Substitutions in a minibinder against an archaeal NodB homology protein

The target is a NodB homology domain-containing protein from Archaea, with this sequence: MPYVALTIDLDRDYPVPVSGALKAASYSPECKPSFTCTIKGLKALSSILEETGIKATFFIEARALQHINAQEEALVSIITRNEIGCHGLDHEDLAGKYTGISISPPRQLALIKKATEIISKITRSKPTGFRAPYLSTTPNLGEILRTLNYRYDSSIYLESFKPPHPYPLGCKVYEIPLPLYPLGERKASLYTWTLHEGKRSIDEFKQILDVYLANDDGGLLVISTHTWHLAYRISSNLKLSPQQVQENVSLLYSLITYLEDKGSTLLPIGEYLKKDKTKTGKSF

The starting design is a 93-residue minibinder: GLLEVYADFIAKLFEKAEGLTLKEIRKSIDDFFESQPQPIALLQLIEVLENLPVDKEIKSVINEFIKSGGFHPEESPEQILFDLIEEYLKSLK

Computed backbone of the complex, before any changes:
């Protein structure tokens, strides 16, 4: 029986370019964050979660959660019905993968600790999983997460034709790999952005899923999305109409129901890890 | 320095791309990126692409690729460059 996790990076809106690539995507004082599409997309996503009855994993940027709590407190309860993870404090680029500017290990610990405290306070639940913003991981991340009593990280791609298996980060913290599908000479992630931007059709996405499900040997297939992407189109630089948001919702709904119809179990990453422990957590 | 080395490689890759298979293009990109003393950041790659000294037709493909959301934060610079070269080759059809 294949296991699948729907995961959500709950973070600030995609930065709209203002001038030059560095300024457009920078966290400089000139690039103030927006959360409008994030909130609109979260509302749309909540209808899918209610209708399907599945539980997801949220990787929460702490600043986004503060904003949501202040403006739309009721949405916090929707988030807390699901598994809670951390996506940094202010969407930091820990290793400079995106910006070229890395953050020192002591500062990484401080930022993640602060994010953990904020998320814990608002959700009344300690996050147990981490996903690095930009998937910008550092060699120190496993030890930082161990120090903060995290169970897993889910930031590293693993190229595979089958659902990846968790592996240790050299500590008691496990990596839950993101799948990266070999597609000819390209490598395709299961982030849903390609679906929402029209770069991969729903049928092409399902074909990739078919291969993963056929090759399943007890791993976890992680599918990833951003709430802001349900309400925003990068290619047209536009906030979406309610009808266009509903179209994106329908695509996600179609993927969830397809996976269930194929006999998959959709569950939070943490719940999968509890099952995996009972099967494999023996000798060390 | 480092960005100039990337600009030179990418410009030459565009010039040679029509004579290469996708497999050869993939290998050329991967070998080049691996040979560098440190990885290029995504925003640095975009800066290189925006200022690339290439023909007007190639500049148009690059600009449309960037504008259409061709660089997603979760993708590697190598994959973004490969996708861009593939898009350019399709435009010649």
């Amino acid at each position: 029986m294949p296991y699948v996790a729907l995961t959500i990076d709950l973070d600030r809106d995609y930065p709209v370019p203002v001038s030059g690539a560095l300024k457009a995507a920078s966290y400089s004082p000139e690039c103030k964050p927006s959360f409008t599409c994030t909130i609109k997309g979260l509302k749309a996503l909540s209808s899918i979660l209610e209708e399907t009855g599945i539980k997801a994993t949220f990787f929460i940027e702490a600043r986004a959660l503060q904003h949501i709590n202040a403006q739309e407190e009721a949405l916090v309860s929707i988030i807390t019905r699901n598994e809670i993870g951390c996506h940094g404090l202010d969407h930091e680029d820990l290793a400079g993968k995106y910006t070229g500017i890395s953050i020192s290990p002591p500062r990484q610990l401080a930022l993640i600790k602060k994010a953990t405290e904020i998320i814990s306070k608002i959700t009344r639940s300690k996050p147990t999983g981490f996903r690095a913003p930009y998937l910008s991981t550092t060699p120190n991340l496993g030890e930082i997460l161990r120090t903060l009593n995290y169970r897993y990280d889910s930031s590293i791609y693993l190229e595979s034709f089958k659902p990846p298996h968790p592996y240790p980060l050299g500590c008691k913290v496990y990596e839950i790999p993101l799948p990266l599908y070999p597609l000819g000479e390209r490598k395709a992630s299961l982030y849903t952005w390609t679906l929402h931007e029209g770069k991969r059709s729903i049928d092409e996405f399902k074909q990739i899923l078919d291969v993963y499900l056929a090759n399943d040997d007890g791993g976890l297939l992680v599918i990833s999305t951003h709430t802001w992407h349900l309400a925003y189109r990068i290619s047209s630089n536009l906030k979406l109409s309610p009808q266009q948001v509903q179209e994106n919702v329908s695509l996600l709904y179609s993927l969830i129901t397809y996976l269930e119809d194929k006999g998959s179990t959709l569950l939070p990453i943490g719940e999968y890890l509890k099952k995996d422990k009972t099967k494999t957590g023996k000798s060390f | 320095g480092l960005l100039e080395v990337y600009a030179d490689f990418i410009a030459k890759l565009f010039e040679k791309a029509e004579g290469l298979t996708l497999k050869e293009i993939r290998k050329s990109i991967d070998d080049f990126f691996e040979s560098q003393p440190q990885p290029i950041a995504l925003l640095q790659l975009i800066e290189v692409l925006e200022n690339l000294p290439v023909d007007k037709e190639i500049k148009s493909v690059i600009n449309e690729f960037i504008k259409s959301g061709g660089f997603h934060p979760e993708e590697s610079p190598e994959q973004i460059l490969f996708d861009l070269i593939e898009e350019y080759l399709k435009s010649l059809k």

The site includes the target's K97-Y98-T99 loop, the aromatic W193 and the charged stretch E185-R186-K187. The binder meets these with helix 3, the loop between helices 4 and 5, and helices 2 and 5, respectively. All structures and binding effects here are computed, not measured. Each binder mutant is built from, and compared with, the best design so far, called the reference.

(1) In A41->S/H72->I, the old alanine rests against target T99 and the histidine against target W193. The mutant comes out ahead in the prediction and becomes the reference. S41 skims target residues 96 to 100, while I72 keeps the W193 contact. Binder G69 and P73 gain backbone hydrogen bonds to target W193 and K97, respectively. Nonpolar isoleucine may seat the loop better against the tryptophan, but neither substitution is tested alone.

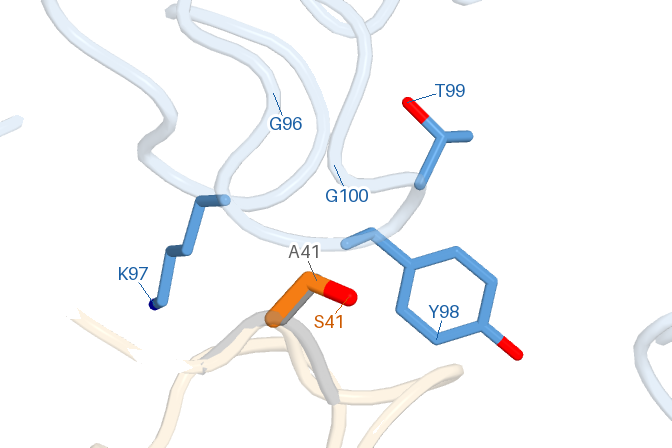
A41->S beside target G96 to G100, with the old side chain gray, the new one orange and target residues blue. Here and below, any dashes link polar atoms that lie close in one sampled model; only those that persist from model to model count as bonds in the text.

(2) R26->H/S41->G/E75->Y/F82->Y replaces R26 and F82, which lie against the target's charged stretch, and S41 and E75, which graze its K97 loop. Predicted binding is much weaker. No reliable pose emerges, so the contacts cannot identify a cause.

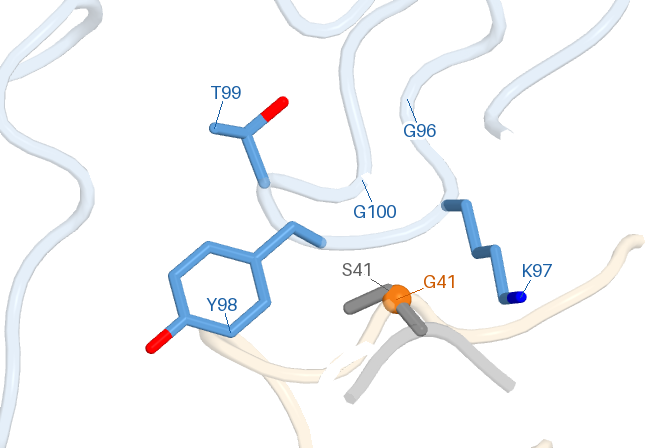
S41->G beside target G96 to G100.

(3) S68->T changes a helix 4 serine that hydrogen-bonds to target K199. Predicted binding is stronger, and T68 is carried forward. Threonine keeps the bond and adds packing against target S235, while binder E75 gains a backbone hydrogen bond to target K97. The extra methyl group probably supplies contact surface without sacrificing the hydroxyl.

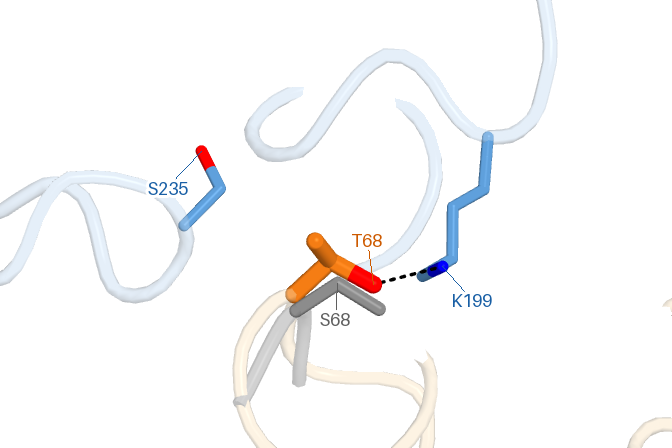
S68->T with target K199 and S235.

(4) The substitutions are S41->Q/K67->G/E75->G/F82->Y. In the reference, S41 brushes the target's K97 loop, and the backbone of E75 bonds to it. K67 grazes target I234 and S235, and F82 lies on target E185 and R186. This mutant falls far behind in the prediction and cannot be placed with confidence. The glycines may loosen helix 4 and the following loop, though the other substitutions could equally be responsible.

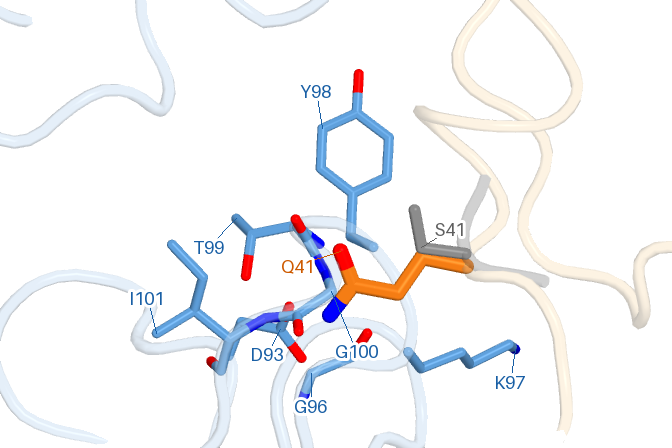
S41->Q overlaid on the reference pose, near target D93 and G96 to I101.

(5) I46->D/E47->W/K67->W/E75->T alters two helix 3 residues without lasting target contacts, along with K67, near target I234 and S235, and E75, bonded to target K97. The result is much weaker predicted binding. D46 meets target L22, W67 meets target P17 and K23, and T75 keeps the backbone bond, but binder E74 loses its own bond to K97. The new packing may come at the cost of a disturbed fit elsewhere.

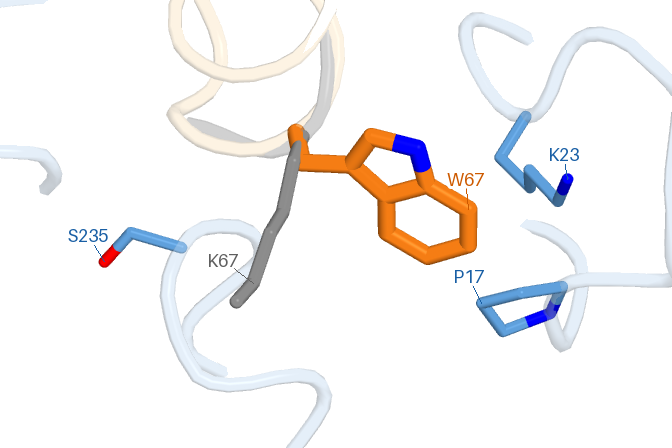
K67->W with target P17, K23 and S235.

(6) In K67->R/P73->F/E86->R/K90->N, the old proline nestles among target Y98, Y134 and W193 and bonds to K97. E86 forms a salt bridge with target R186, K90 lies near that arginine, and K67 skims target I234 and S235. The prediction puts the mutant far behind. F73 reaches target Y14 and P15 but gives up W193 and K97, and R86 sets a positive charge against R186. Both a distorted loop and charge repulsion are plausible causes.

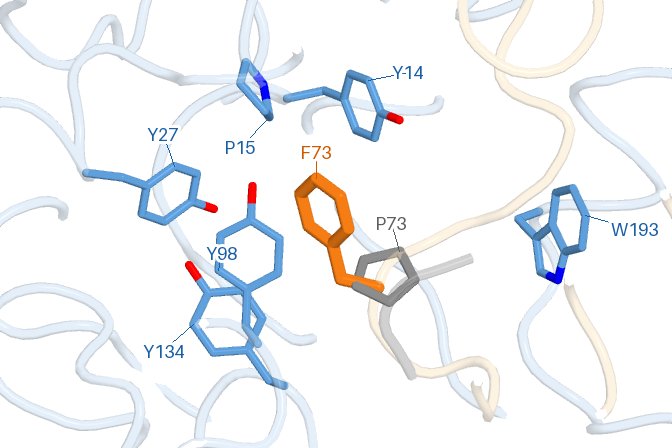
P73->F among target Y14, P15, Y98, Y134 and W193.

(7) L42->F/F71->L changes a leucine that contacts target K97 and Y98 and a phenylalanine at the edge of target W193. Predicted binding is essentially unchanged, and the reference stays. F42 retains the backbone bond to K97 and the packing on Y98, while L71 touches the target only lightly. Both positions seem to allow some variation in hydrophobic size.

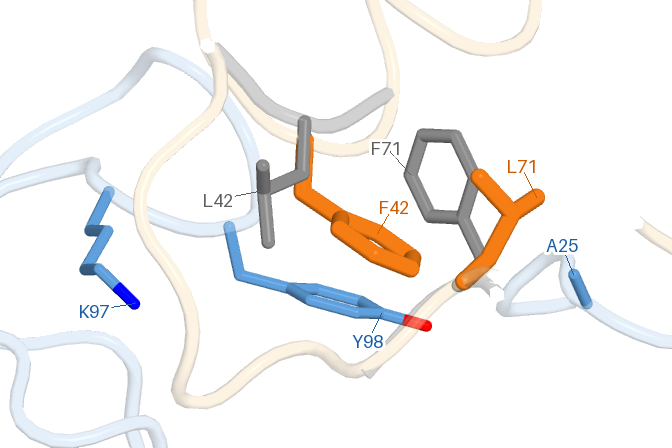
L42->F/F71->L with target A25, K97 and Y98.

(8) In I46->A/E47->N/Q79->S/E86->D, the first two residues have no persistent target partner, Q79 hydrogen-bonds to the backbone of target K187, and E86 pairs with target R186. The mutant comes out ahead in the prediction, and all four substitutions enter the reference. A46 grazes target L22, S79 loses the K187 bond, and D86 keeps the salt bridge. Binder D83 now lies against R186, and binder E87 forms a salt bridge with target K199. Shorter side chains may let helix 5 settle against these basic residues, although no single substitution can be credited.

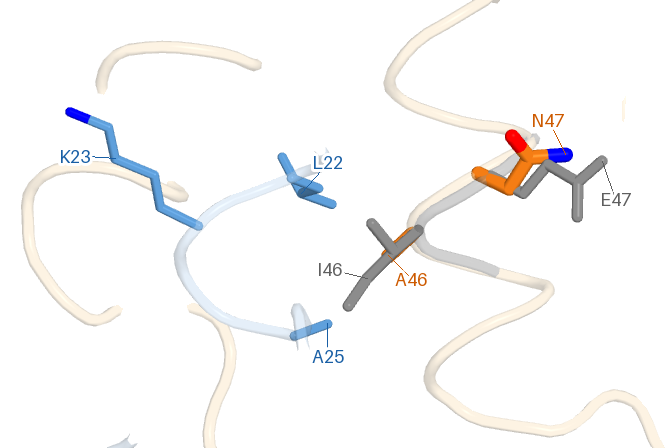
I46->A/E47->N near target L22, K23 and A25.

(9) A46->L/F71->W enlarges residues that lightly touch target L22 and W193, respectively. Binding is predicted to be much weaker. L46 finds no steady partner, and W71 only brushes target Y14 and W193. Binder P73 and E74 lose their backbone bonds to target K97 and Y157, respectively, suggesting that added bulk displaces the loop.

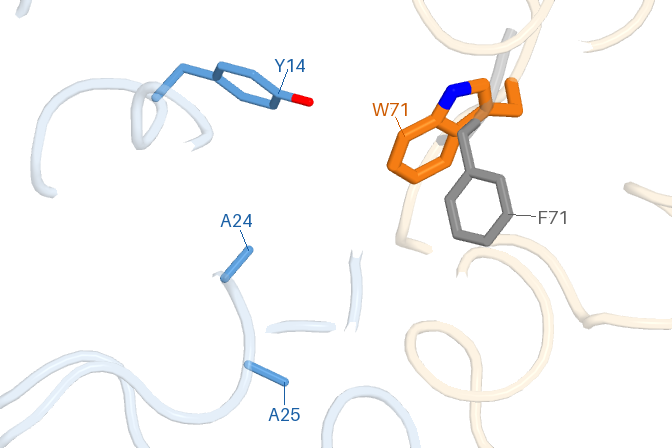
F71->W near target Y14, A24 and A25.

(10) I72->V/P73->R/E74->K/D83->P replaces I72 and P73, both against target W193, and D83, salt-bridged to target R186. E74 hydrogen-bonds to target K97, Y157 and H226 and lies against L135 and Y191, near the acidic D9. The mutant lands far behind in the prediction, with no dependable pose. Any attraction of lysine to D9 may be outweighed by lost loop contacts or by proline disrupting helix 5.

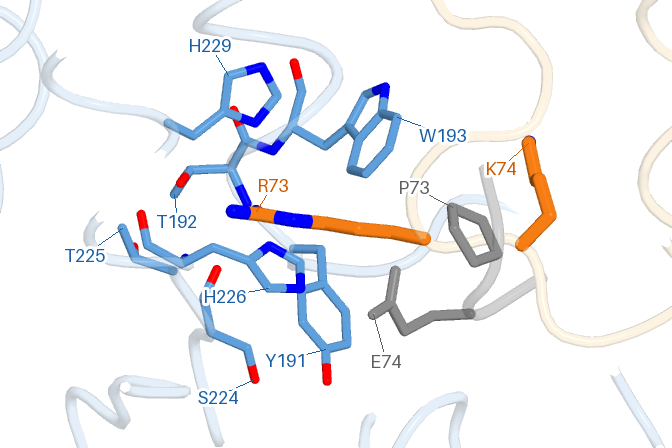
P73->R/E74->K overlaid on the reference pose, near target Y191, W193 and H226.

(11) In I66->L/G69->Q, the isoleucine just reaches target L22, and the glycine backbone bonds to target W193. Predicted binding is far weaker. The binder adopts a different pose, with L66 out of steady contact and Q69 merely skimming target W193 and K199. Glycine may permit a backbone turn that glutamine disfavors.

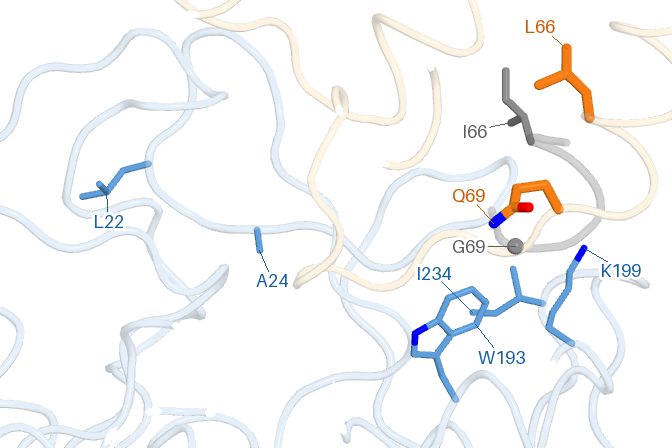
I66->L/G69->Q with target L22, W193, K199 and I234.

(12) E50->Q/E75->H removes two negative charges. E50 grazes target G20 and A21, and E75 bonds through its backbone to target K97. In the prediction this mutant comes out far behind, and its placement is uncertain. The modest contacts of the old side chains do not explain so large an effect.

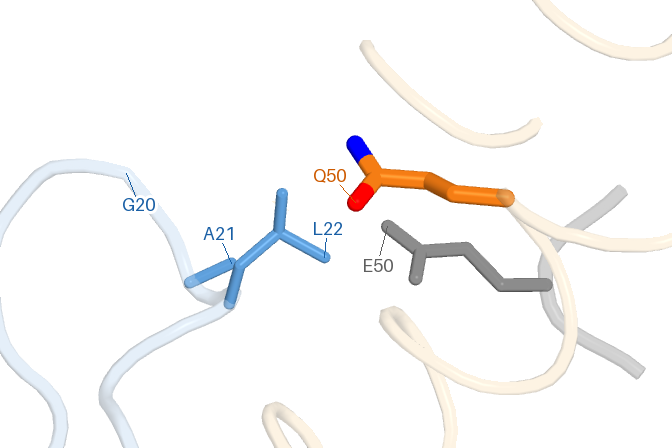
E50->Q beside target G20, A21 and L22.

(13) L22->A/E75->L changes the binder leucine lying on target E185 and the glutamate bonded to target K97. The mutant comes out about level in the prediction and is not adopted. A22 still touches E185 and L75 keeps the backbone bond, though binder R26 loses its bond to E185. Position 75 apparently does not require a negative charge.

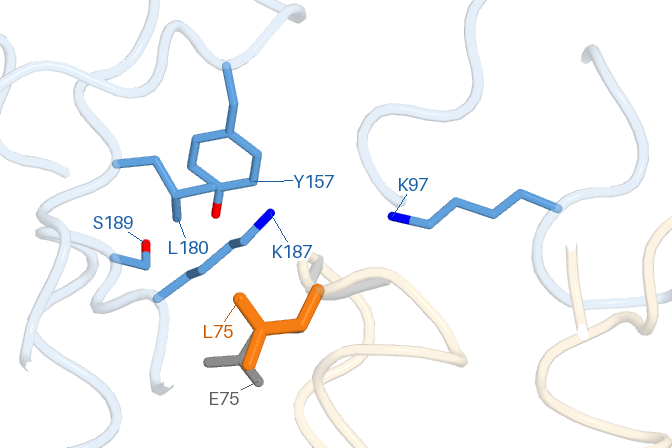
E75->L with target K97, Y157 and K187.

(14) G69->Q/D86->E replaces the glycine bonded to target W193 and the aspartate paired with target R186. Predicted binding is much weaker. E86 keeps the salt bridge, but Q69 bonds to target K199 instead of W193, and binder T68 loses its hold on target K199 and S235. Since earlier references carry E86, and mutant 11 shares Q69, losing the glycine is the likelier cause.

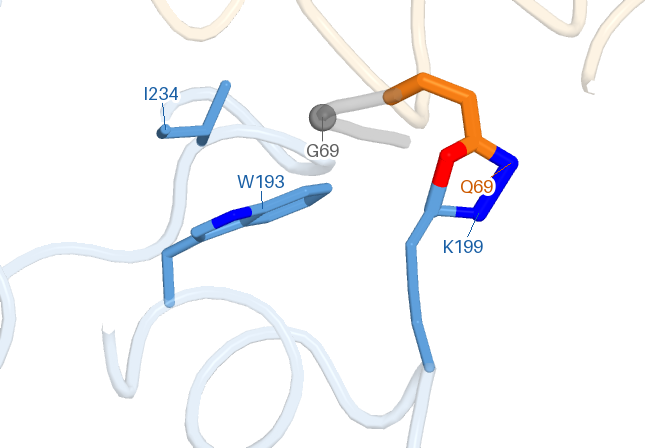
G69->Q with target W193, K199 and I234.

The best design is mutant 8, which carries A41->S/I46->A/E47->N/S68->T/H72->I/Q79->S/E86->D. It has a confidently modelled interface and comes out far ahead of the start in the prediction: GLLEVYADFIAKLFEKAEGLTLKEIRKSIDDFFESQPQPISLLQLANVLENLPVDKEIKSVINEFIKTGGFIPEESPESILFDLIDEYLKSLK

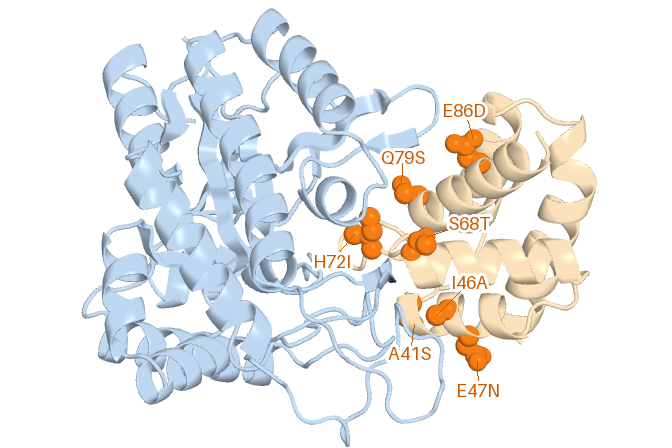
The final complex, with the target pale blue, the binder pale orange and side chains that differ from the start as orange spheres.

The predictions favor a binder loop with glycine at 69, isoleucine at 72 and proline at 73 against target W193, and glutamate at 74 reaching target Y157 and H226. Threonine at 68, the only substitution with an isolated predicted benefit, suits target K199 and S235. Hydrophobic residues at binder positions 42 and 43 cover target Y98 while their backbones bond to that loop. On helix 5, the favored pattern is F82 against the target's charged stretch, with acids at 83, 86 and 87 facing target R186 and K199. The predictions argue against replacing binder G69, enlarging positions 46 and 71 together, placing positive charge at 73, 74 or 86, or putting proline in helix 5, though each caution rests on mutants with several substitutions.